# Substitutions in a minibinder against a bacterial glutaredoxin

The starting design was an 88-residue helical minibinder, modeled with its second and third helices against glutaredoxin from a Saprospiraceae bacterium.

Target: MKTNPREILLYYNEDSSSDRKTLAMAQSISRHIKSYDFKRSSNSPTGWQFILNNLNIHPKLLFNKAHPEYQKNIRGKEFGTEDWINILSNNPHLMKAPIAIKGNQVVLVGTPTDIYRLL

Starting design: NMERLTIEKEGLRIELELPEPVYKAAAEFIKKVEGNEKKSLLQFADELEDVMKEAKERMDPEDRQAVWNALTKFAHAVDRHNRRRRRQ

The two are predicted to dock like this:
């Protein structure tokens, strides 16, 4: 499987105005953006493992802590790596921010300017 | 410039290397909650992580990885410490 080396994959929440602004920013600085709504795009466990390995961020830090489902089901609980992958795979709506991928580089896009780390 | 923050709570002791803006925010939070025995380690960790993440958002993107590294180190340390206590 070959990928365009300039291609940036952006996973985002279509229902989030901040995520939509991030997509618009990314599109304004690169013609090679391929976007995916977290909720409609199935990331395999392998895909999430790749993301976690290349972000070097504790999985709990990827979640919107203000979300009631995080507070009820995730907060204060201990999970193993495989459990975190399952939680992320089944609950993409709980992501706090978009994830951008270019080759082996993965960035959590907390603000739109984080995209520049991939250029 | 990186500053060293020492965190002690419920038997956990850990040092984090933080950029100055995040260090100041974290240190102010820790001083503010000093002596609050009602706040559990897990509540304390959640709130401190939020303070550090908020301060991180005001930094230039290229400088933010150090904060993520520190947050990850802290989260792992809390997990390990909590697991040890539960085994007893």
């Amino acid at each position: 499987m070959k990928t365009n080396p300039r291609e940036i994959l952006l996973y985002y929440n279509e229902d989030s105005s901040s995520d939509r602004k991030t997509l618009a920013m990314a599109q304004s600085i690169s013609r090679h953006i391929k976007s995916y709504d977290f909720k409609r795009s199935s990331n395999s466990p392998t895909g999430w493992q790749f993301i976690l390995n290349n972000l070097n961020i504790h999985p709990k830090l990827l979640f919107n802590k203000a979300h009631p489902e995080y507070q009820k089901n995730i907060r204060g609980k201990e999970f193993g790596t495989e459990d975190w992958i399952n939680i992320l795979s089944n609950n993409p709506h709980l992501m706090k921010a978009p994830i951008a991928i270019k080759g082996n580089q993965v960035v959590l896009v907390g603000t739109p300017t984080d995209i520049y780390r991939l250029l | 410039n990186m500053e060293r923050l020492t965190i002690e709570k419920e038997g956990l002791r850990i040092e984090l290397e933080l950029p100055e803006p995040v260090y100041k925010a974290a240190a102010e939070f820790i001083k503010k909650v000093e002596g609050n025995e009602k706040k559990s380690l897990l509540q304390f960790a959640d709130e401190l992580e939020d303070v550090m993440k908020e301060a991180k958002e005001r930094m230039d993107p290229e400088d933010r990885q150090a904060v993520w590294n520190a947050l990850t180190k802290f989260a792992h340390a809390v997990d390990r410490h909590n697991r040890r206590r539960r085994r007893q």

Helix 2 presented acidic side chains to target Lys60, Lys65 and Arg75. Helix 3 lay across target Ile57, His58 and Leu61, reaching Arg117 at one end and Glu78 at the other.

All structures, and all gains or losses in binding, were computed rather than measured. Each variant was compared with the reference, the best design up to that point. Headings give binder positions.

## Aspartate 46 to glutamine, glutamate 49 to glutamine, arginine 64 to glutamate

Binder Asp46 formed salt bridges with target Lys65 and Arg75, and binder Glu49 with Lys60 and Lys65. Binder Arg64 engaged target Thr111 and Asp114. With these substitutions in place, predicted binding was far weaker. No reliable pose emerged, plausibly because the amides lacked charge and the new glutamate repelled target Asp114.

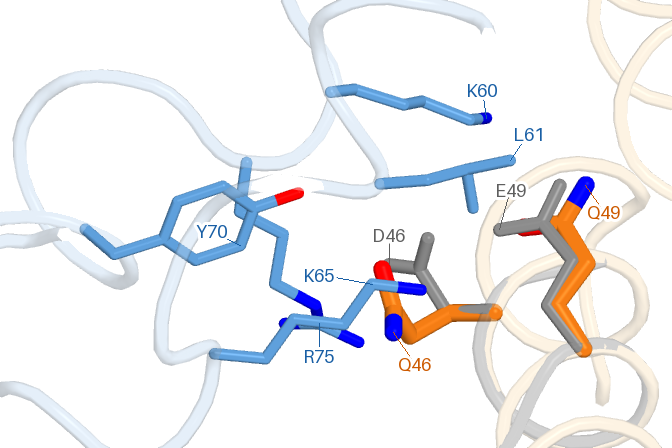
Binder Gln46 and Gln49, overlaid on the reference pose near target Lys60, Lys65 and Arg75, with old side chains gray, new ones orange and target residues blue. Dashes in these pictures mark polar contacts in a single prediction; a bond that most other predictions lack is treated as absent in the text.

## Aspartate 50 to glutamine, histidine 76 to glutamine, aspartate 79 to glutamate

Binder Asp50 paired with target Lys65, while binder His76 and Asp79 touched target His58. The short version: likely much worse binding. The placement became uncertain; losing either a charge or a packing ring could have contributed.

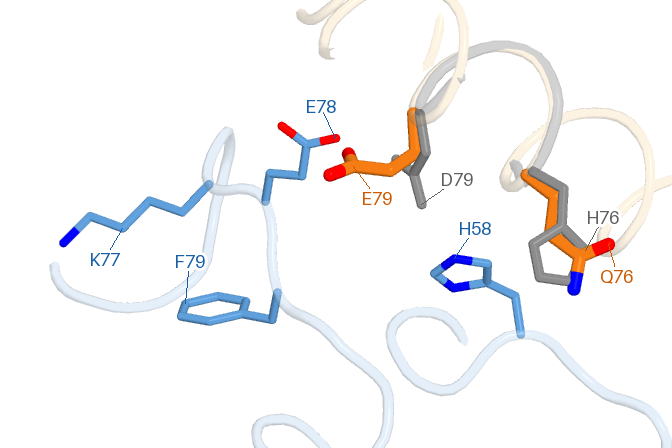
Binder Gln76 and Glu79, overlaid on the reference pose near target His58 and Glu78.

## Proline 61 to alanine, asparagine 69 to methionine

Binder Pro61 rested against target Arg117, and binder Asn69 hydrogen-bonded to target Asn56. The modeled pair appeared to impair binding severely, leaving no dependable complex. Methionine could not have reproduced that bond, and alanine may have loosened the start of helix 3.

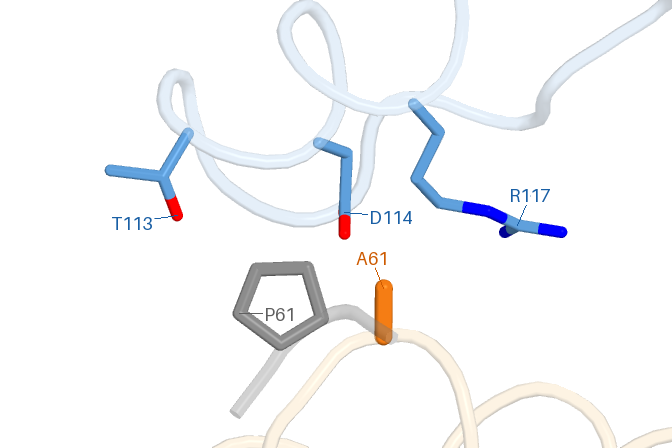
Binder Ala61, overlaid on the reference pose near target Asp114 and Arg117.

## Glutamate 49 to glutamine, asparagine 69 to phenylalanine

The original side chains bonded to target Lys60 and Lys65, and to target Asn56, respectively. With both replaced, predicted binding was much weaker and the docking unresolved. Each position had now changed in two unfavorable variants, suggesting that these polar contacts mattered, though neither was isolated.

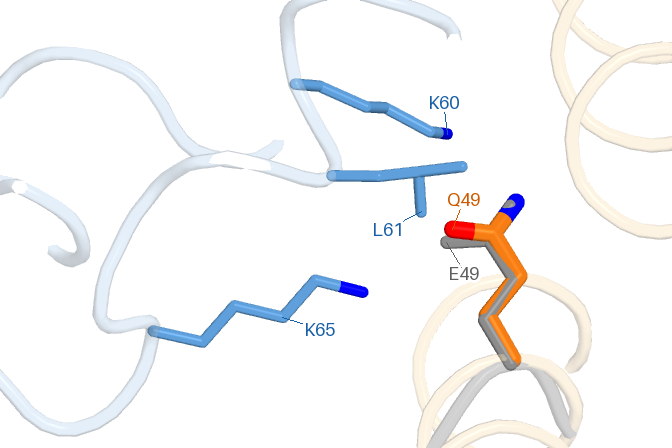
Binder Gln49, overlaid on the reference pose near target Lys60 and Lys65.

## Aspartate 50 to arginine, threonine 72 to tryptophan

Binder Asp50 paired with target Lys65. Binder Thr72 nestled against target Ile57 and His58, hydrogen-bonding to the latter's backbone. In short, binding was likely far worse, without a credible pose. Arginine probably repelled the basic patch, and tryptophan may have overfilled the threonine's site.

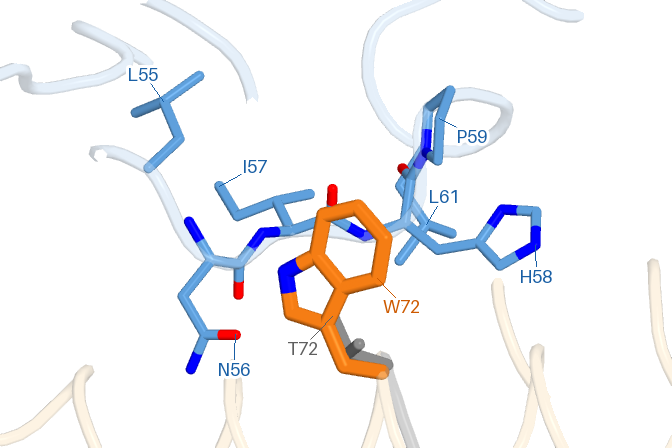
Binder Trp72, overlaid on the reference pose near target Ile57 and His58.

## Glutamate 49 to aspartate, arginine 64 to methionine, asparagine 82 to alanine

Binder Glu49 bridged target Lys60 and Lys65, binder Arg64 held target Thr111 and Asp114, and binder Asn82 grazed target Glu78. This combination appeared to weaken modeled binding greatly, and no trustworthy arrangement resulted. Aspartate may have been too short, while methionine lacked arginine's polar tip.

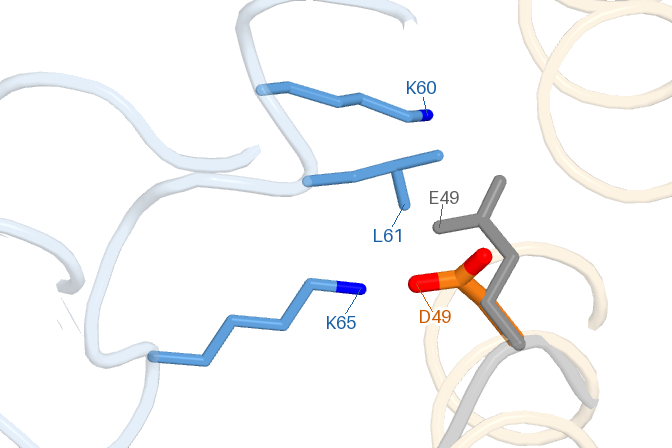
Binder Asp49, overlaid on the reference pose near target Lys60 and Lys65.

## Glutamate 47 to aspartate, alanine 75 to leucine, histidine 76 to tyrosine

Binder Glu47 had no lasting contact. Binder Ala75 touched target His58 and Lys60, and binder His76 leaned on target His58. With these substitutions, predicted binding was far stronger, and the variant became the reference.

Binder Leu75 additionally reached target Leu61, Tyr76 kept a ring against target His58, and Asp47 paired with target Arg75. Binder Asp46 and Asp50 also gained contacts around that arginine, while links to target Leu108, Asp114 and Arg117 were lost. Fuller central packing and better charge pairing probably outweighed those losses.

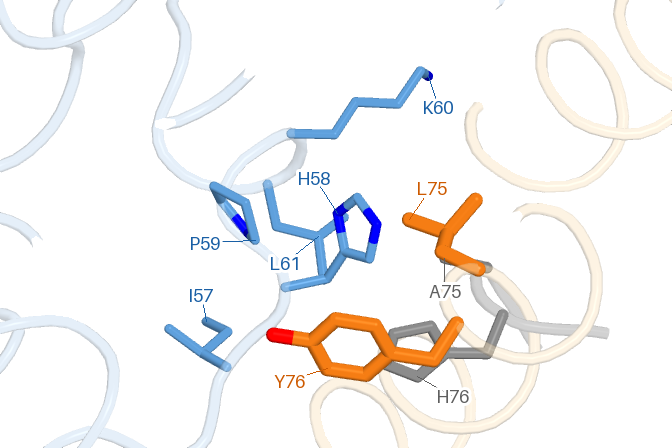
Binder Leu75 and Tyr76 beside target His58, Lys60 and Leu61.

## Aspartate 47 to threonine, leucine 71 to methionine

Binder Asp47 paired with target Arg75, and binder Leu71 lay against target Leu61. The short version: likely worse binding. Methionine kept its contact but threonine made no stable one, making the lost salt bridge the likelier cause.

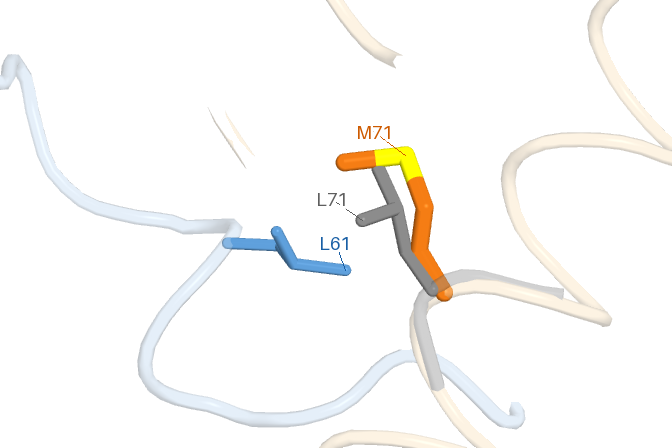
Binder Met71 beside target Leu61.

## Leucine 75 to lysine, asparagine 82 to tyrosine

Binder Leu75 fitted among target His58, Lys60 and Leu61, and binder Asn82 touched target Glu78. The modeled pair appeared to impair binding heavily, with no settled pose. Lysine would have brought positive charge into a hydrophobic contact beside target Lys60, though tyrosine may also have interfered.

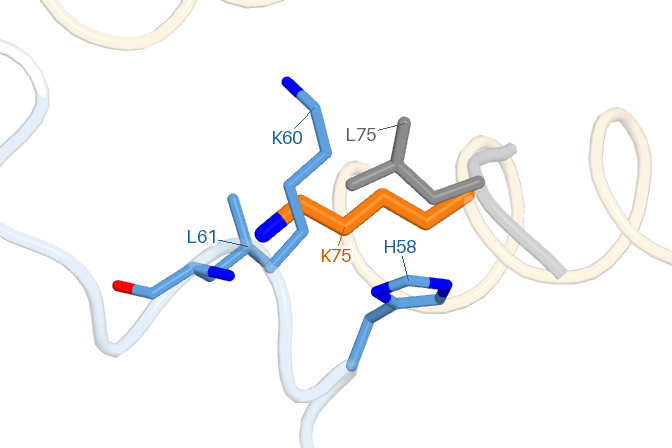
Binder Lys75, overlaid on the reference pose near target His58, Lys60 and Leu61.

## Tryptophan 68 to leucine, aspartate 79 to glutamate

Binder Trp68 contacted target Leu61, and binder Asp79 hydrogen-bonded to target His58. With both substitutions, predicted binding was stronger, and they were carried forward. Leucine only brushed target Ile57 and Leu61, but glutamate added packing against target His58 and a hydrogen bond to Trp84. Its reach may have helped, although it had also featured in an unfavorable variant. Binder Lys56 now approached the like-charged target Lys96.

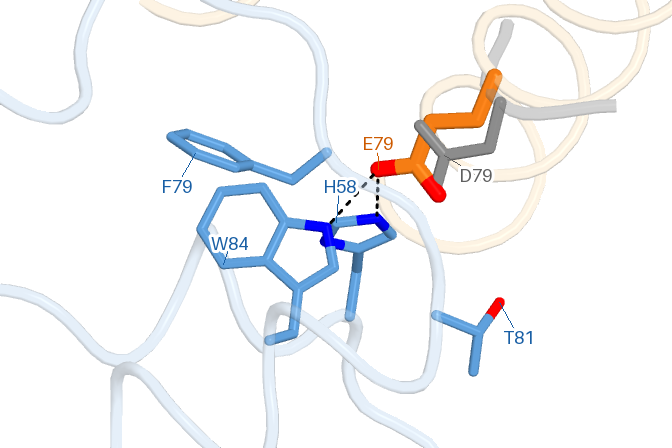
Binder Glu79 beside target His58 and Trp84.

## Aspartate 47 to isoleucine, asparagine 82 to arginine

Binder Asp47 paired with target Arg75, and binder Asn82 hydrogen-bonded to target Glu78. In brief, binding was likely much worse, and the binder's position was indeterminate. Arginine might have complemented target Glu78, but isoleucine, like threonine earlier, could not supply position 47's charge.

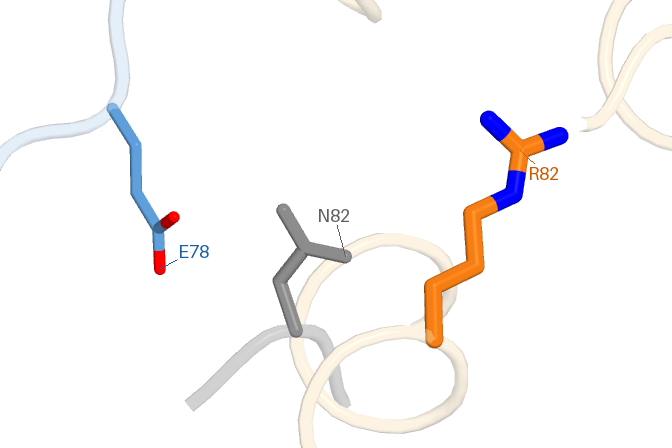
Binder Arg82, overlaid on the reference pose near target Glu78.

## Arginine 64 to asparagine, leucine 75 to proline

Binder Arg64 by now only skimmed target Thr111, whereas binder Leu75 packed against target His58, Lys60 and Leu61. This pair appeared to damage modeled binding badly, giving no convincing complex. Proline was the likelier cause, since it tends to break helices.

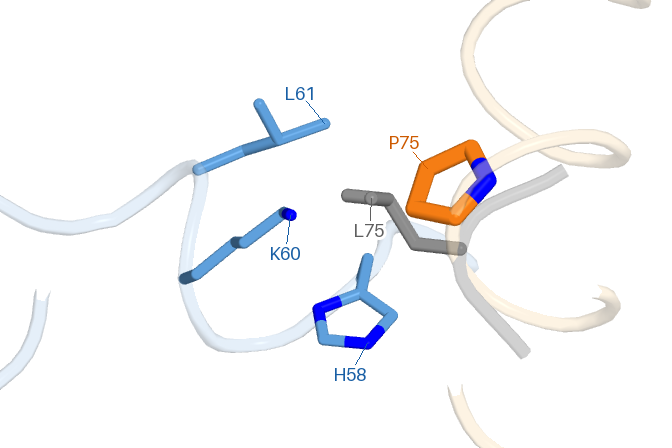
Binder Pro75 beside target His58, Lys60 and Leu61.

## Leucine 68 to tryptophan, tyrosine 76 to serine

Binder Leu68 lightly touched target Ile57 and Leu61, and binder Tyr76 covered target His58. With these replaced, predicted binding was far weaker. Tryptophan contacted target Leu61 and Lys96, but serine scarcely reached His58. Since an earlier reference had accommodated Trp68, the missing tyrosine ring probably explained much of the drop.

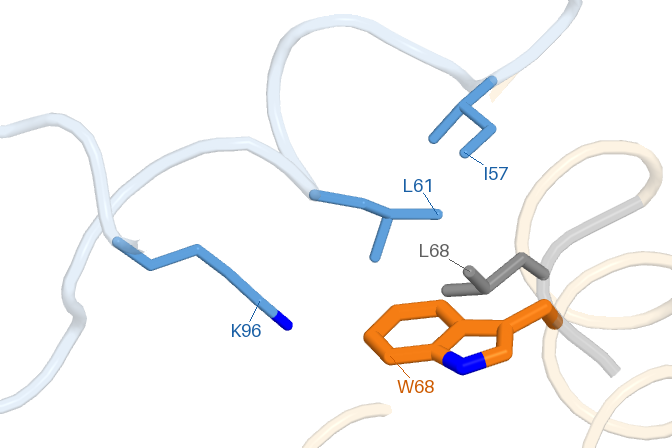
Binder Trp68 beside target Ile57, Leu61 and Lys96.

## Glutamine 65 to aspartate, tyrosine 76 to leucine, arginine 86 to asparagine

Binder Gln65 hydrogen-bonded to target Arg117, binder Tyr76 lay on target His58, and binder Arg86 paired with target Glu78. The short version: likely worse binding. Aspartate gained a salt bridge to target Arg117 and leucine still touched His58, but asparagine hardly met Glu78, and binder Thr72 lost target Ile57. The new charge pair apparently could not compensate.

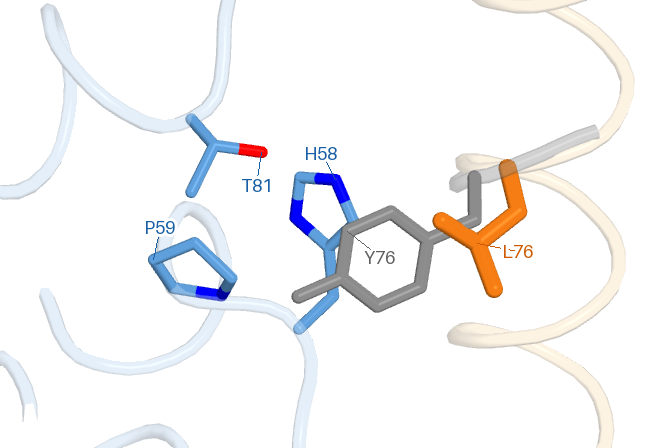
Binder Leu76 beside target His58, Pro59 and Thr81.

## Leucine 75 to phenylalanine, arginine 83 to glutamine

Binder Leu75 sat among target His58, Lys60 and Leu61, while binder Arg83 grazed target Glu78 and Gly80. This pair appeared to leave modeled binding about the same, and was not kept. Phenylalanine met the same partners, suggesting room for a larger hydrophobe, and glutamine made no persistent contact. Binder Glu49 lost its bridge to target Lys60, perhaps offset by binder Lys53 leaving nearby target lysines.

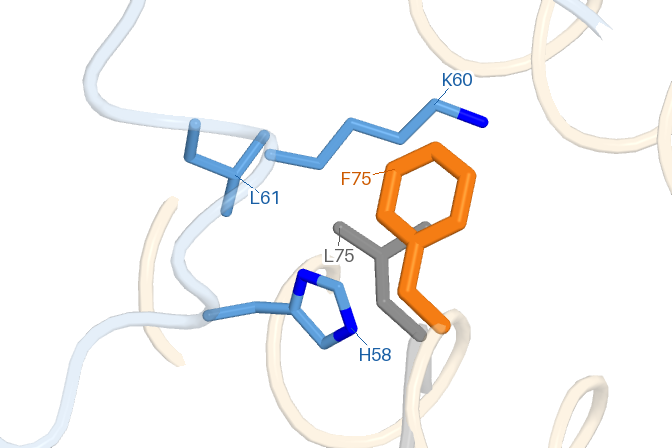
Binder Phe75 beside target His58, Lys60 and Leu61.

## Lysine 53 to glutamate, methionine 59 to leucine

Binder Lys53 sat close to target Lys65 and Lys96, while binder Met59, in a loop, had no regular target contact. With both substitutions, predicted binding was stronger, and this became the reference. Glutamate formed salt bridges with both lysines, and binder Glu49 gained packing against target Lys65. Leucine stayed off the interface, so turning repulsion into attraction was the probable explanation.

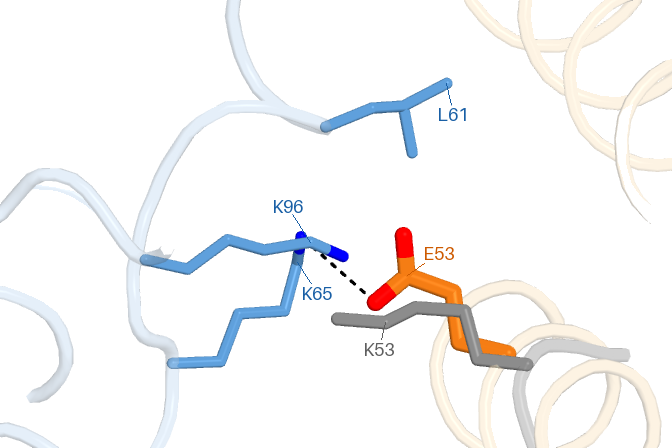
Binder Glu53 beside target Lys65 and Lys96.

## Aspartate 46 to isoleucine, aspartate 50 to glutamate

Binder Asp46 paired with target Lys60, leaned on Arg75 and hydrogen-bonded to the Gly76 backbone. Binder Asp50 paired with target Arg75. In short, binding was likely far worse. Glutamate preserved its salt bridge, but isoleucine merely touched target Gly76, and binder Asn82 lost target Glu78. Removing Asp46's polar interactions probably did most of the harm.

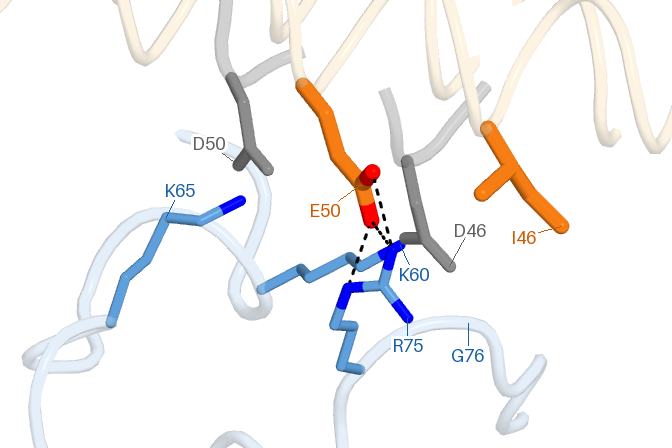
Binder Ile46 and Glu50 among target Lys60, Lys65, Arg75 and Gly76.

## The final design

The best design carried Asp47, Glu53, Leu59, Leu68, Leu75, Tyr76 and Glu79. It was predicted to bind far better than the start, through a confidently modeled interface.

Final design: NMERLTIEKEGLRIELELPEPVYKAAAEFIKKVEGNEKKSLLQFADDLEDVMEEAKERLDPEDRQAVLNALTKFLYAVERHNRRRRRQ

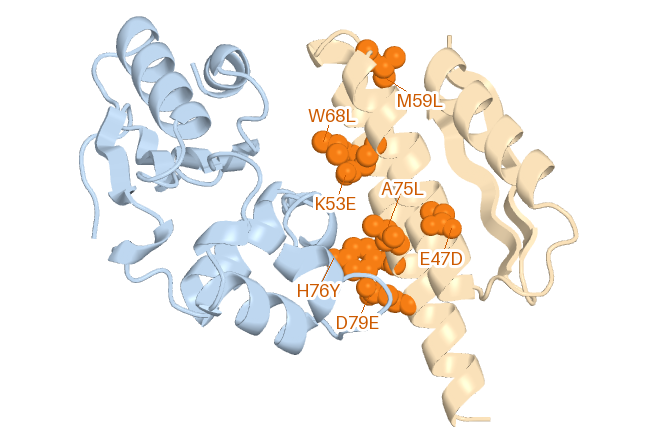
The final complex, with the target pale blue, the binder pale orange and substituted side chains as orange spheres.

## What the predictions favor

Substitutions always came in groups, so individual preferences remained inferences. The predictions favored an acidic helix 2, with binder Asp46, Asp47, Glu49, Asp50 and Glu53 facing target Lys60, Lys65, Arg75 and Lys96.

On helix 3, they favored close packing around target Ile57, His58 and Leu61: leucine at binder position 71, a small hydrogen-bonding threonine at 72, leucine or phenylalanine at 75, tyrosine at 76 and glutamate at 79. Leucine sufficed at 68. At the edges, binder Asn82 and Arg86 held target Glu78, and binder Gln65 reached target Arg117.

The changes to avoid were those that neutralized or reversed helix 2's acids, added bulk at 72, put lysine or proline at 75, or removed the ring at 76.